Side-chain preferences of a nanobody against the toxin RelG

The starting design is a nanobody of 124 residues, modelled against a largely helical face of the bacterial toxin RelG, which it meets chiefly through CDR2. All structures and binding effects described here are computed, and none is a laboratory measurement.

Target sequence: MDNYELRWKRSALKELRRLPPAAVLKLVELAESLTANPYPNGCRKLSGTEHTYRLRAGDYRLVYQVINGRLIIEVVKVGHRKEVYR

Starting nanobody: EVQLLESGGGEVQPGGSLRLSCAASGFTLGSNLMSWYRQAPGKQREWVSYIIPSGFGVYAESVKGRFTISRDNAKNTLYLQMSSLRAEDTAVYYCAKNRRGGGRRTTAESADVWGQGTLVTVKP

Computed backbone of the complex, before any changes:
């Protein structure tokens, strides 16, 4: 069984550092779970993209890309639901 | 063959600092989620901090701003820099490797390799 490698864009780590501790814990745990299943229940593909998905963690969102040819998941954005649209 | 060996514990006055080390062997430390836990006498083992493979540290509320988790991948060693120590920080501190996959990372059940612990005593 192939597991995906999880990566974080530097910008996503900066965003994560600014979030409340409880949100950080949930988002990190959610992101780590993607290595076993990149398409969990509740993921939504972002319109106009081929490989970008969004997950919810309470009031927060995690946006990630799946790079299937290399078995890589890259978190590209995290934040409060009203801020992720930016 | 997989082992974790903590060091750096000792006695310190309130407000003091200590740096704990955890030497890993038998696996690549930097490719794993690594944690520190602590257990005070008569209490349950509690999560202190973890570092994910990207190098990002996450902290329990009780230690945030006072403790810093880090690592040196060339030395295969995990660190916990503790500052502004208080009497309630007195405990045996354990280094741990957490298992892969989903689940709650802040419980002891998520760890699959433990060190033997190093005692930190903050004098009252």

Residues are numbered sequentially along each chain, with no antibody scheme. In CDR2, Tyr50 lies against the target's Leu25 and Val28, Ile52 against its Trp8, and Val58 against its Val24 and Leu25, while Phe56 covers its Leu13, Leu16, Arg17 and Val24. From the framework, Trp47 reaches the target's Leu25 and Lys64 its Pro21. In CDR3, Arg105 rests on the target's Glu29 and forms a backbone hydrogen bond to it. Each variant is made from the best design so far, called the template.

Relative to the template, the variant with Arg104 to Asn is predicted to bind worse. This CDR3 arginine only grazes the target's Glu29, and the variant cannot be placed reliably on RelG. Losing a positive charge near that acidic side chain may be the cost.

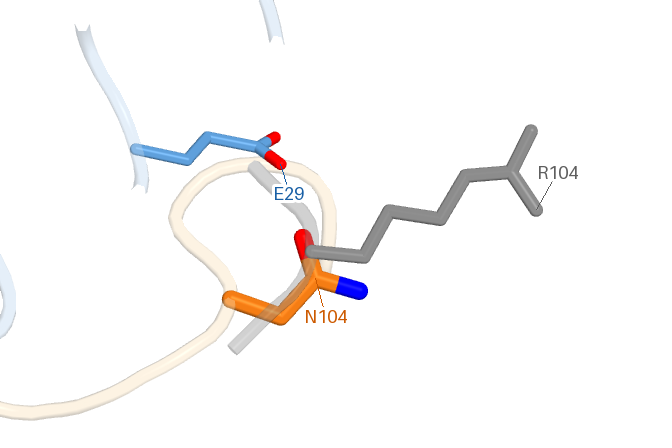
Arg104 to Asn beside the target's Glu29, with the old side chain gray, the new one orange and target residues blue. Here and below, any dashes link polar atoms that lie close in one sampled model; some don't hold up in repeat predictions, and the text doesn't count them.

Swapped into the template, the Val58 to Ser edit is predicted to impair binding. Valine sits against the target's Val24 and Leu25, whereas the serine variant has no dependable pose. A small hydroxyl side chain is presumably a poor partner for these aliphatic residues.

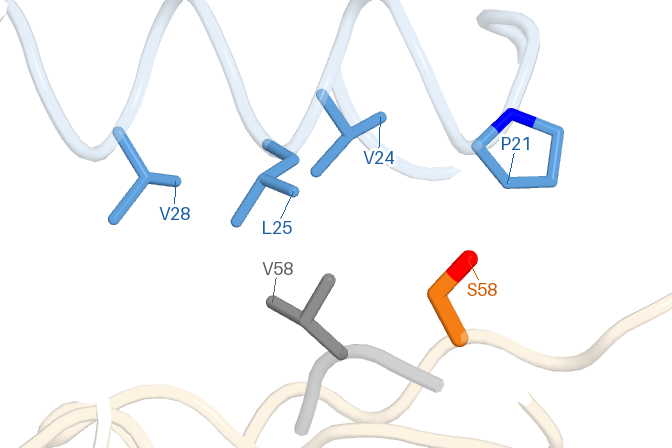
Val58 to Ser with the target's Pro21, Val24, Leu25 and Val28.

The predicted consequence of Ile52 to Trp is weakened binding. Isoleucine meets the ring of the target's Trp8, and the variant's placement is uncertain. Both side chains are hydrophobic, so the likelier difficulty is the bulk of the rigid indole.

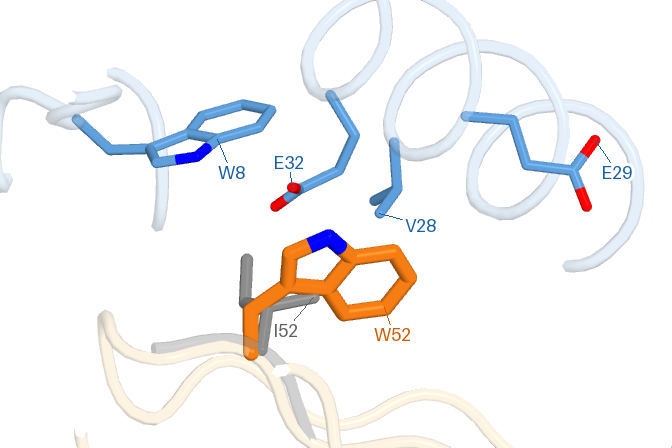
Ile52 to Trp, overlaid on the template's pose, with the target's Trp8, Val28, Glu29 and Glu32.

Compared with the template, the Arg104 to His variant is expected to bind less well. No trustworthy pose shows what becomes of the light contact with the target's Glu29. Histidine is shorter than arginine and mostly neutral, so this result and the asparagine one both suggest that reach or charge matters here.

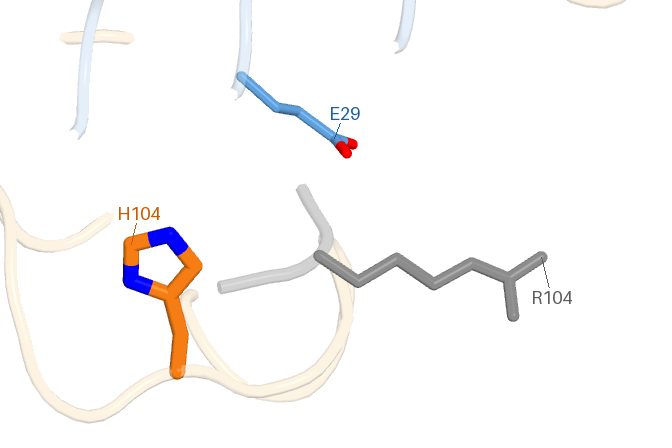
Arg104 to His, overlaid on the template's pose, with the target's Glu29.

Introduced into the template, Ala111 to Val is predicted to boost binding greatly. Neither side chain at this CDR3 position holds a steady contact with RelG. Elsewhere, the binder's Ser54 gains the target's Leu13 and its Arg100 the target's Asp2, while its Phe56 leaves the target's Val24 and its Lys64 the target's Pro21. Valine may act indirectly by shaping the loop, but the contacts do not explain so large a gain. The edit is carried forward.

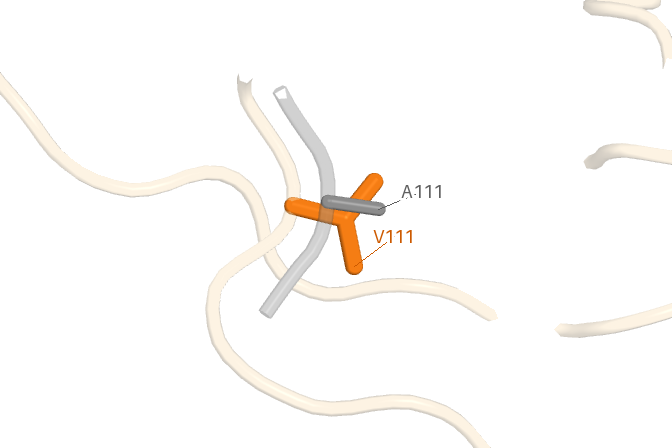
Ala111 to Val, with no target residue near enough to be drawn.

The computed consequence of Gly101 to Tyr is much weaker binding. This CDR3 glycine brushes the target's Asp2, Glu32, Ser33 and Thr35, and the variant finds no reliable pose. There may be no room for a ring, or the loop may need glycine's backbone freedom.

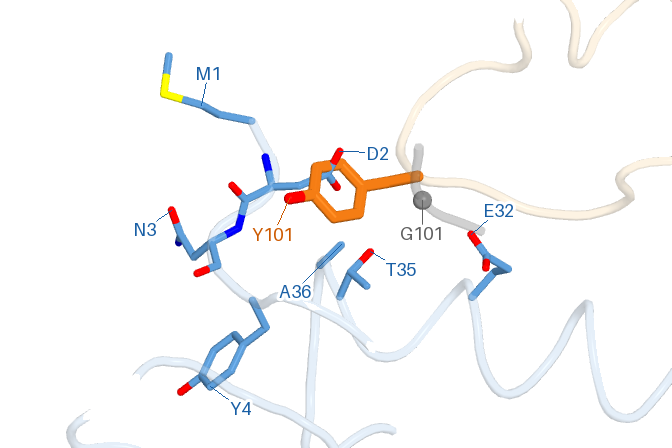
Gly101 to Tyr, overlaid on the template's pose, with target residues including Asp2, Tyr4, Glu32 and Thr35.

Relative to the template, a variant combining Ser54 to Asn with Gly101 to Arg is predicted to bind far worse. The serine lies on the target's Leu13 and the glycine skims its Asp2, Glu32, Ser33 and Thr35, but neither replacement can be positioned with confidence. Both add bulk, and the loss cannot be assigned to either alone.

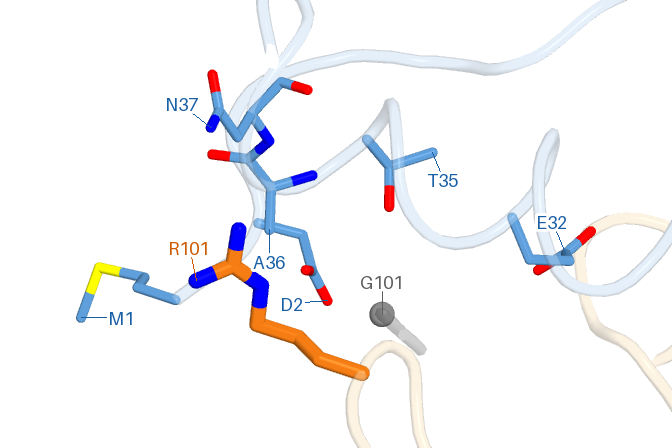
Gly101 to Arg, overlaid on the template's pose, with target residues including Asp2, Glu32, Thr35 and Ala36.

Swapped into the template, Ser54 to Ala is expected to improve binding. Serine at this CDR2 position touches the target's Leu13, and alanine keeps that contact while adding the target's Trp8. Removing the hydroxyl plausibly gives a better match to these nonpolar neighbours. Ala54 joins Val111 in the template.

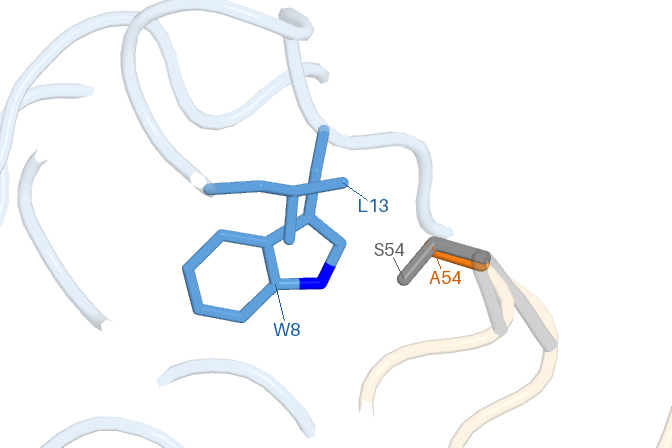
Ser54 to Ala with the target's Trp8 and Leu13.

The modelled consequence of Tyr50 to Trp is sharply weakened binding. Tyrosine rests on the target's Leu25 and Val28, while the variant has no convincing pose. The larger ring system may fit this stretch of helix poorly.

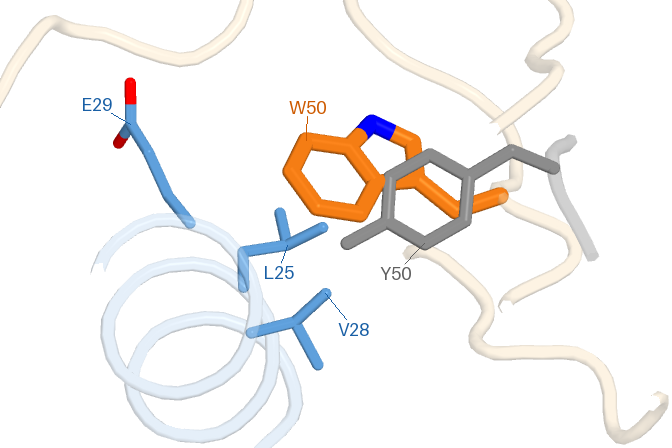
Tyr50 to Trp with the target's Leu25, Val28 and Glu29.

Against the template, the Gly101 to Lys variant is expected to bind much worse. Glycine lightly touches the target's Glu32, Ser33 and Thr35, whereas lysine only grazes its Glu29. The nanobody shifts, parting its Leu33, Trp47 and Val58 from the target's Glu32, Leu25 and Val24, respectively. Any attraction to the acidic surface seems too little to offset the disturbance.

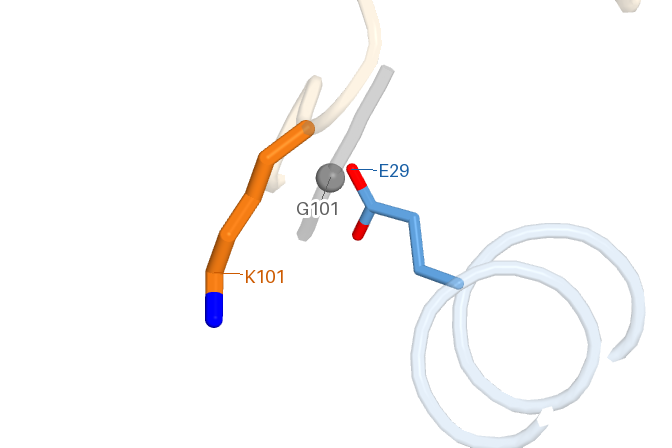
Gly101 to Lys, with the template overlaid on the new pose, beside the target's Glu29.

Placed together in the template, Pro53 to Ala and Gly102 to Ala are predicted to boost binding. In CDR2, proline has a marginal contact with the target's Glu32, and alanine has no lasting one. In CDR3, residue 102 brushes the target's Ser33 before and after. These contacts do not explain the gain, and neither edit is tested alone. Both are carried forward.

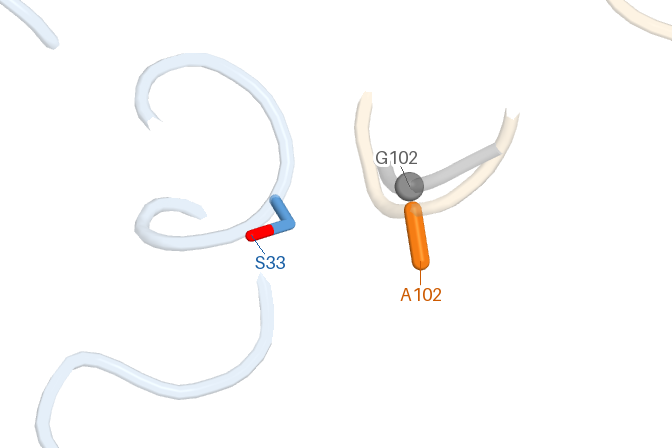
Gly102 to Ala with the target's Ser33.

The expected consequence of Ala54 to Val is greatly weakened binding. Alanine fits against the target's Trp8 and Leu13, and the valine variant cannot be placed reliably. The site appears to accept a methyl group but to lack room for a branched side chain.

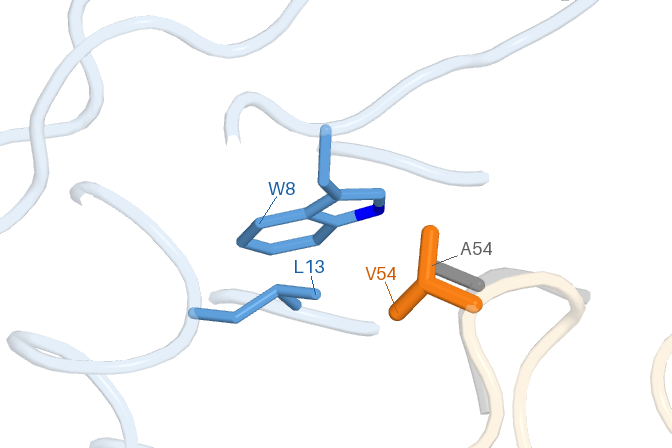
Ala54 to Val, overlaid on the template's pose, with the target's Trp8 and Leu13.

Relative to the template, the Gly101 to Ala variant is predicted to bind worse. Of glycine's faint contacts with the target's Asp2, Glu32, Ser33, Thr35 and Ala36, alanine keeps only the last. The binder's Tyr50 gains a hydrogen bond to the target's Glu29, and its Phe56 and Val58 pick up the target's Val24 and Val28, respectively. However, its Trp47 loses the target's Leu25, its Ala54 the target's Leu13 and its Val58 the target's Val24. Even a methyl group seems to unsettle the interface, though less severely than the larger replacements.

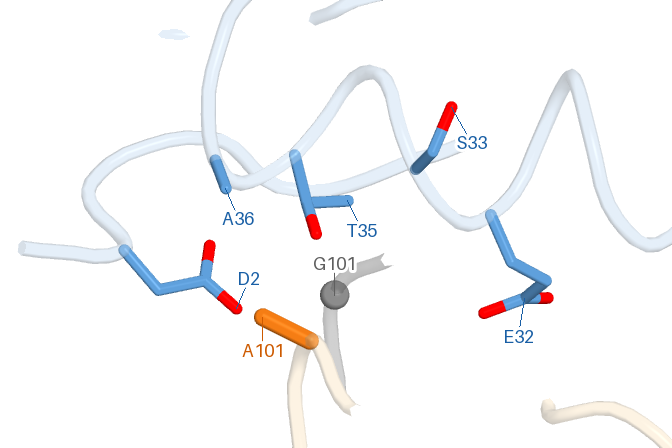
Gly101 to Ala with the target's Asp2, Glu32, Ser33, Thr35 and Ala36.

Swapped into the template that now carries Ala53 and Ala102, Tyr50 to Trp is again predicted to impair binding severely. Tryptophan keeps the target's Val28 but exchanges its Leu25 for its Glu29, and the binder's Phe56 trades the target's Leu13 for Val24. Replacing a hydrophobic partner with a charged one may contribute to the poor fit.

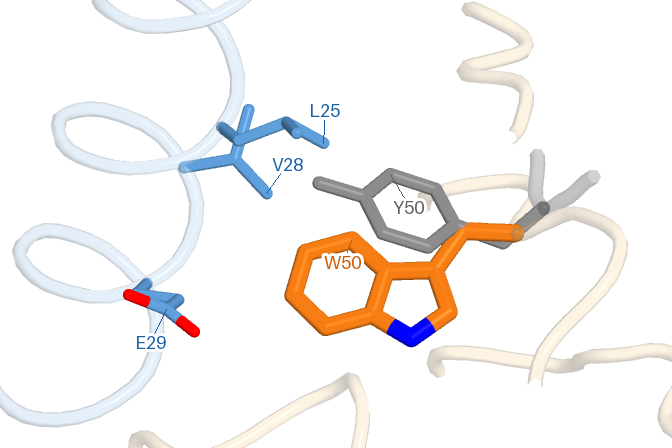
Tyr50 to Trp beside the target's Leu25, Val28 and Glu29.

The computed consequence of Arg105 to Ile is weakened binding. In this template, arginine lies along the target's Glu29 and Glu32. Isoleucine meets the target's Val28 and Glu29, with a backbone hydrogen bond to the latter, but gives up Glu32. A long, positive side chain apparently suits the two glutamates better.

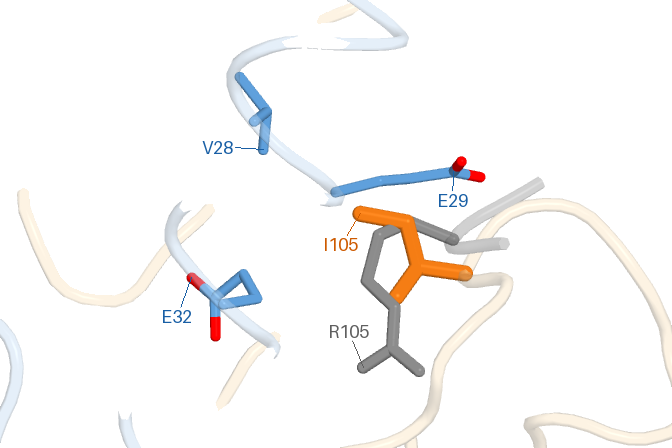
Arg105 to Ile with the target's Val28, Glu29 and Glu32.

Compared with the template, the Tyr50 to Pro variant is expected to bind far worse. The aromatic ring that covers the target's Leu25 and Val28 is gone, and no dependable pose emerges. Proline may also distort the backbone. Taken with tryptophan, it suggests that this site depends on tyrosine's size and shape.

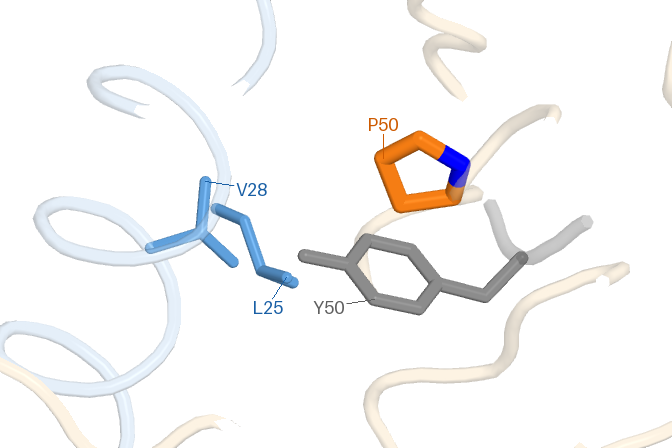
Tyr50 to Pro with the target's Leu25 and Val28.

The best design overall carries Pro53 to Ala, Ser54 to Ala, Gly102 to Ala and Ala111 to Val. It is predicted to bind far better than the starting nanobody, and its interface is modelled with confidence.

Final nanobody: EVQLLESGGGEVQPGGSLRLSCAASGFTLGSNLMSWYRQAPGKQREWVSYIIAAGFGVYAESVKGRFTISRDNAKNTLYLQMSSLRAEDTAVYYCAKNRRGAGRRTTAESVDVWGQGTLVTVKP

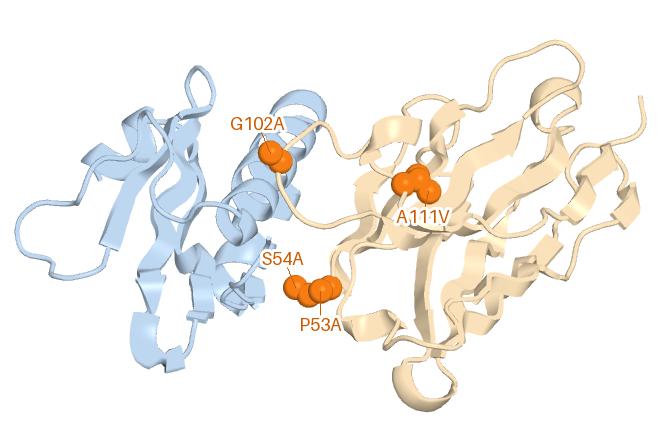
The whole final complex, with RelG pale blue, the nanobody pale orange and the side chains that differ from the start as orange spheres.

Against RelG, the predictions favor a closely fitted hydrophobic surface centred on CDR2. The binder's Trp47, Tyr50 and Val58 together cover the target's Val24, Leu25 and Val28, while its Ile52, Ala54 and Phe56 cover the target's Trp8, Leu13, Leu16 and Arg17. Among the residues tried, the preferences are tyrosine at binder position 50, moderate aliphatic side chains at 52 and 58, and a small nonpolar one at 54. Near the target's acidic Glu29 and Glu32, the predictions favor arginine at binder positions 104 and 105, with glycine at 101. They also favor valine at 111 and the alanine pair at 53 and 102, despite little or no direct contact. They weigh against extra bulk at 50, 52 or 54, proline at 50, serine at 58, loss of either arginine, and every side chain tried at 101.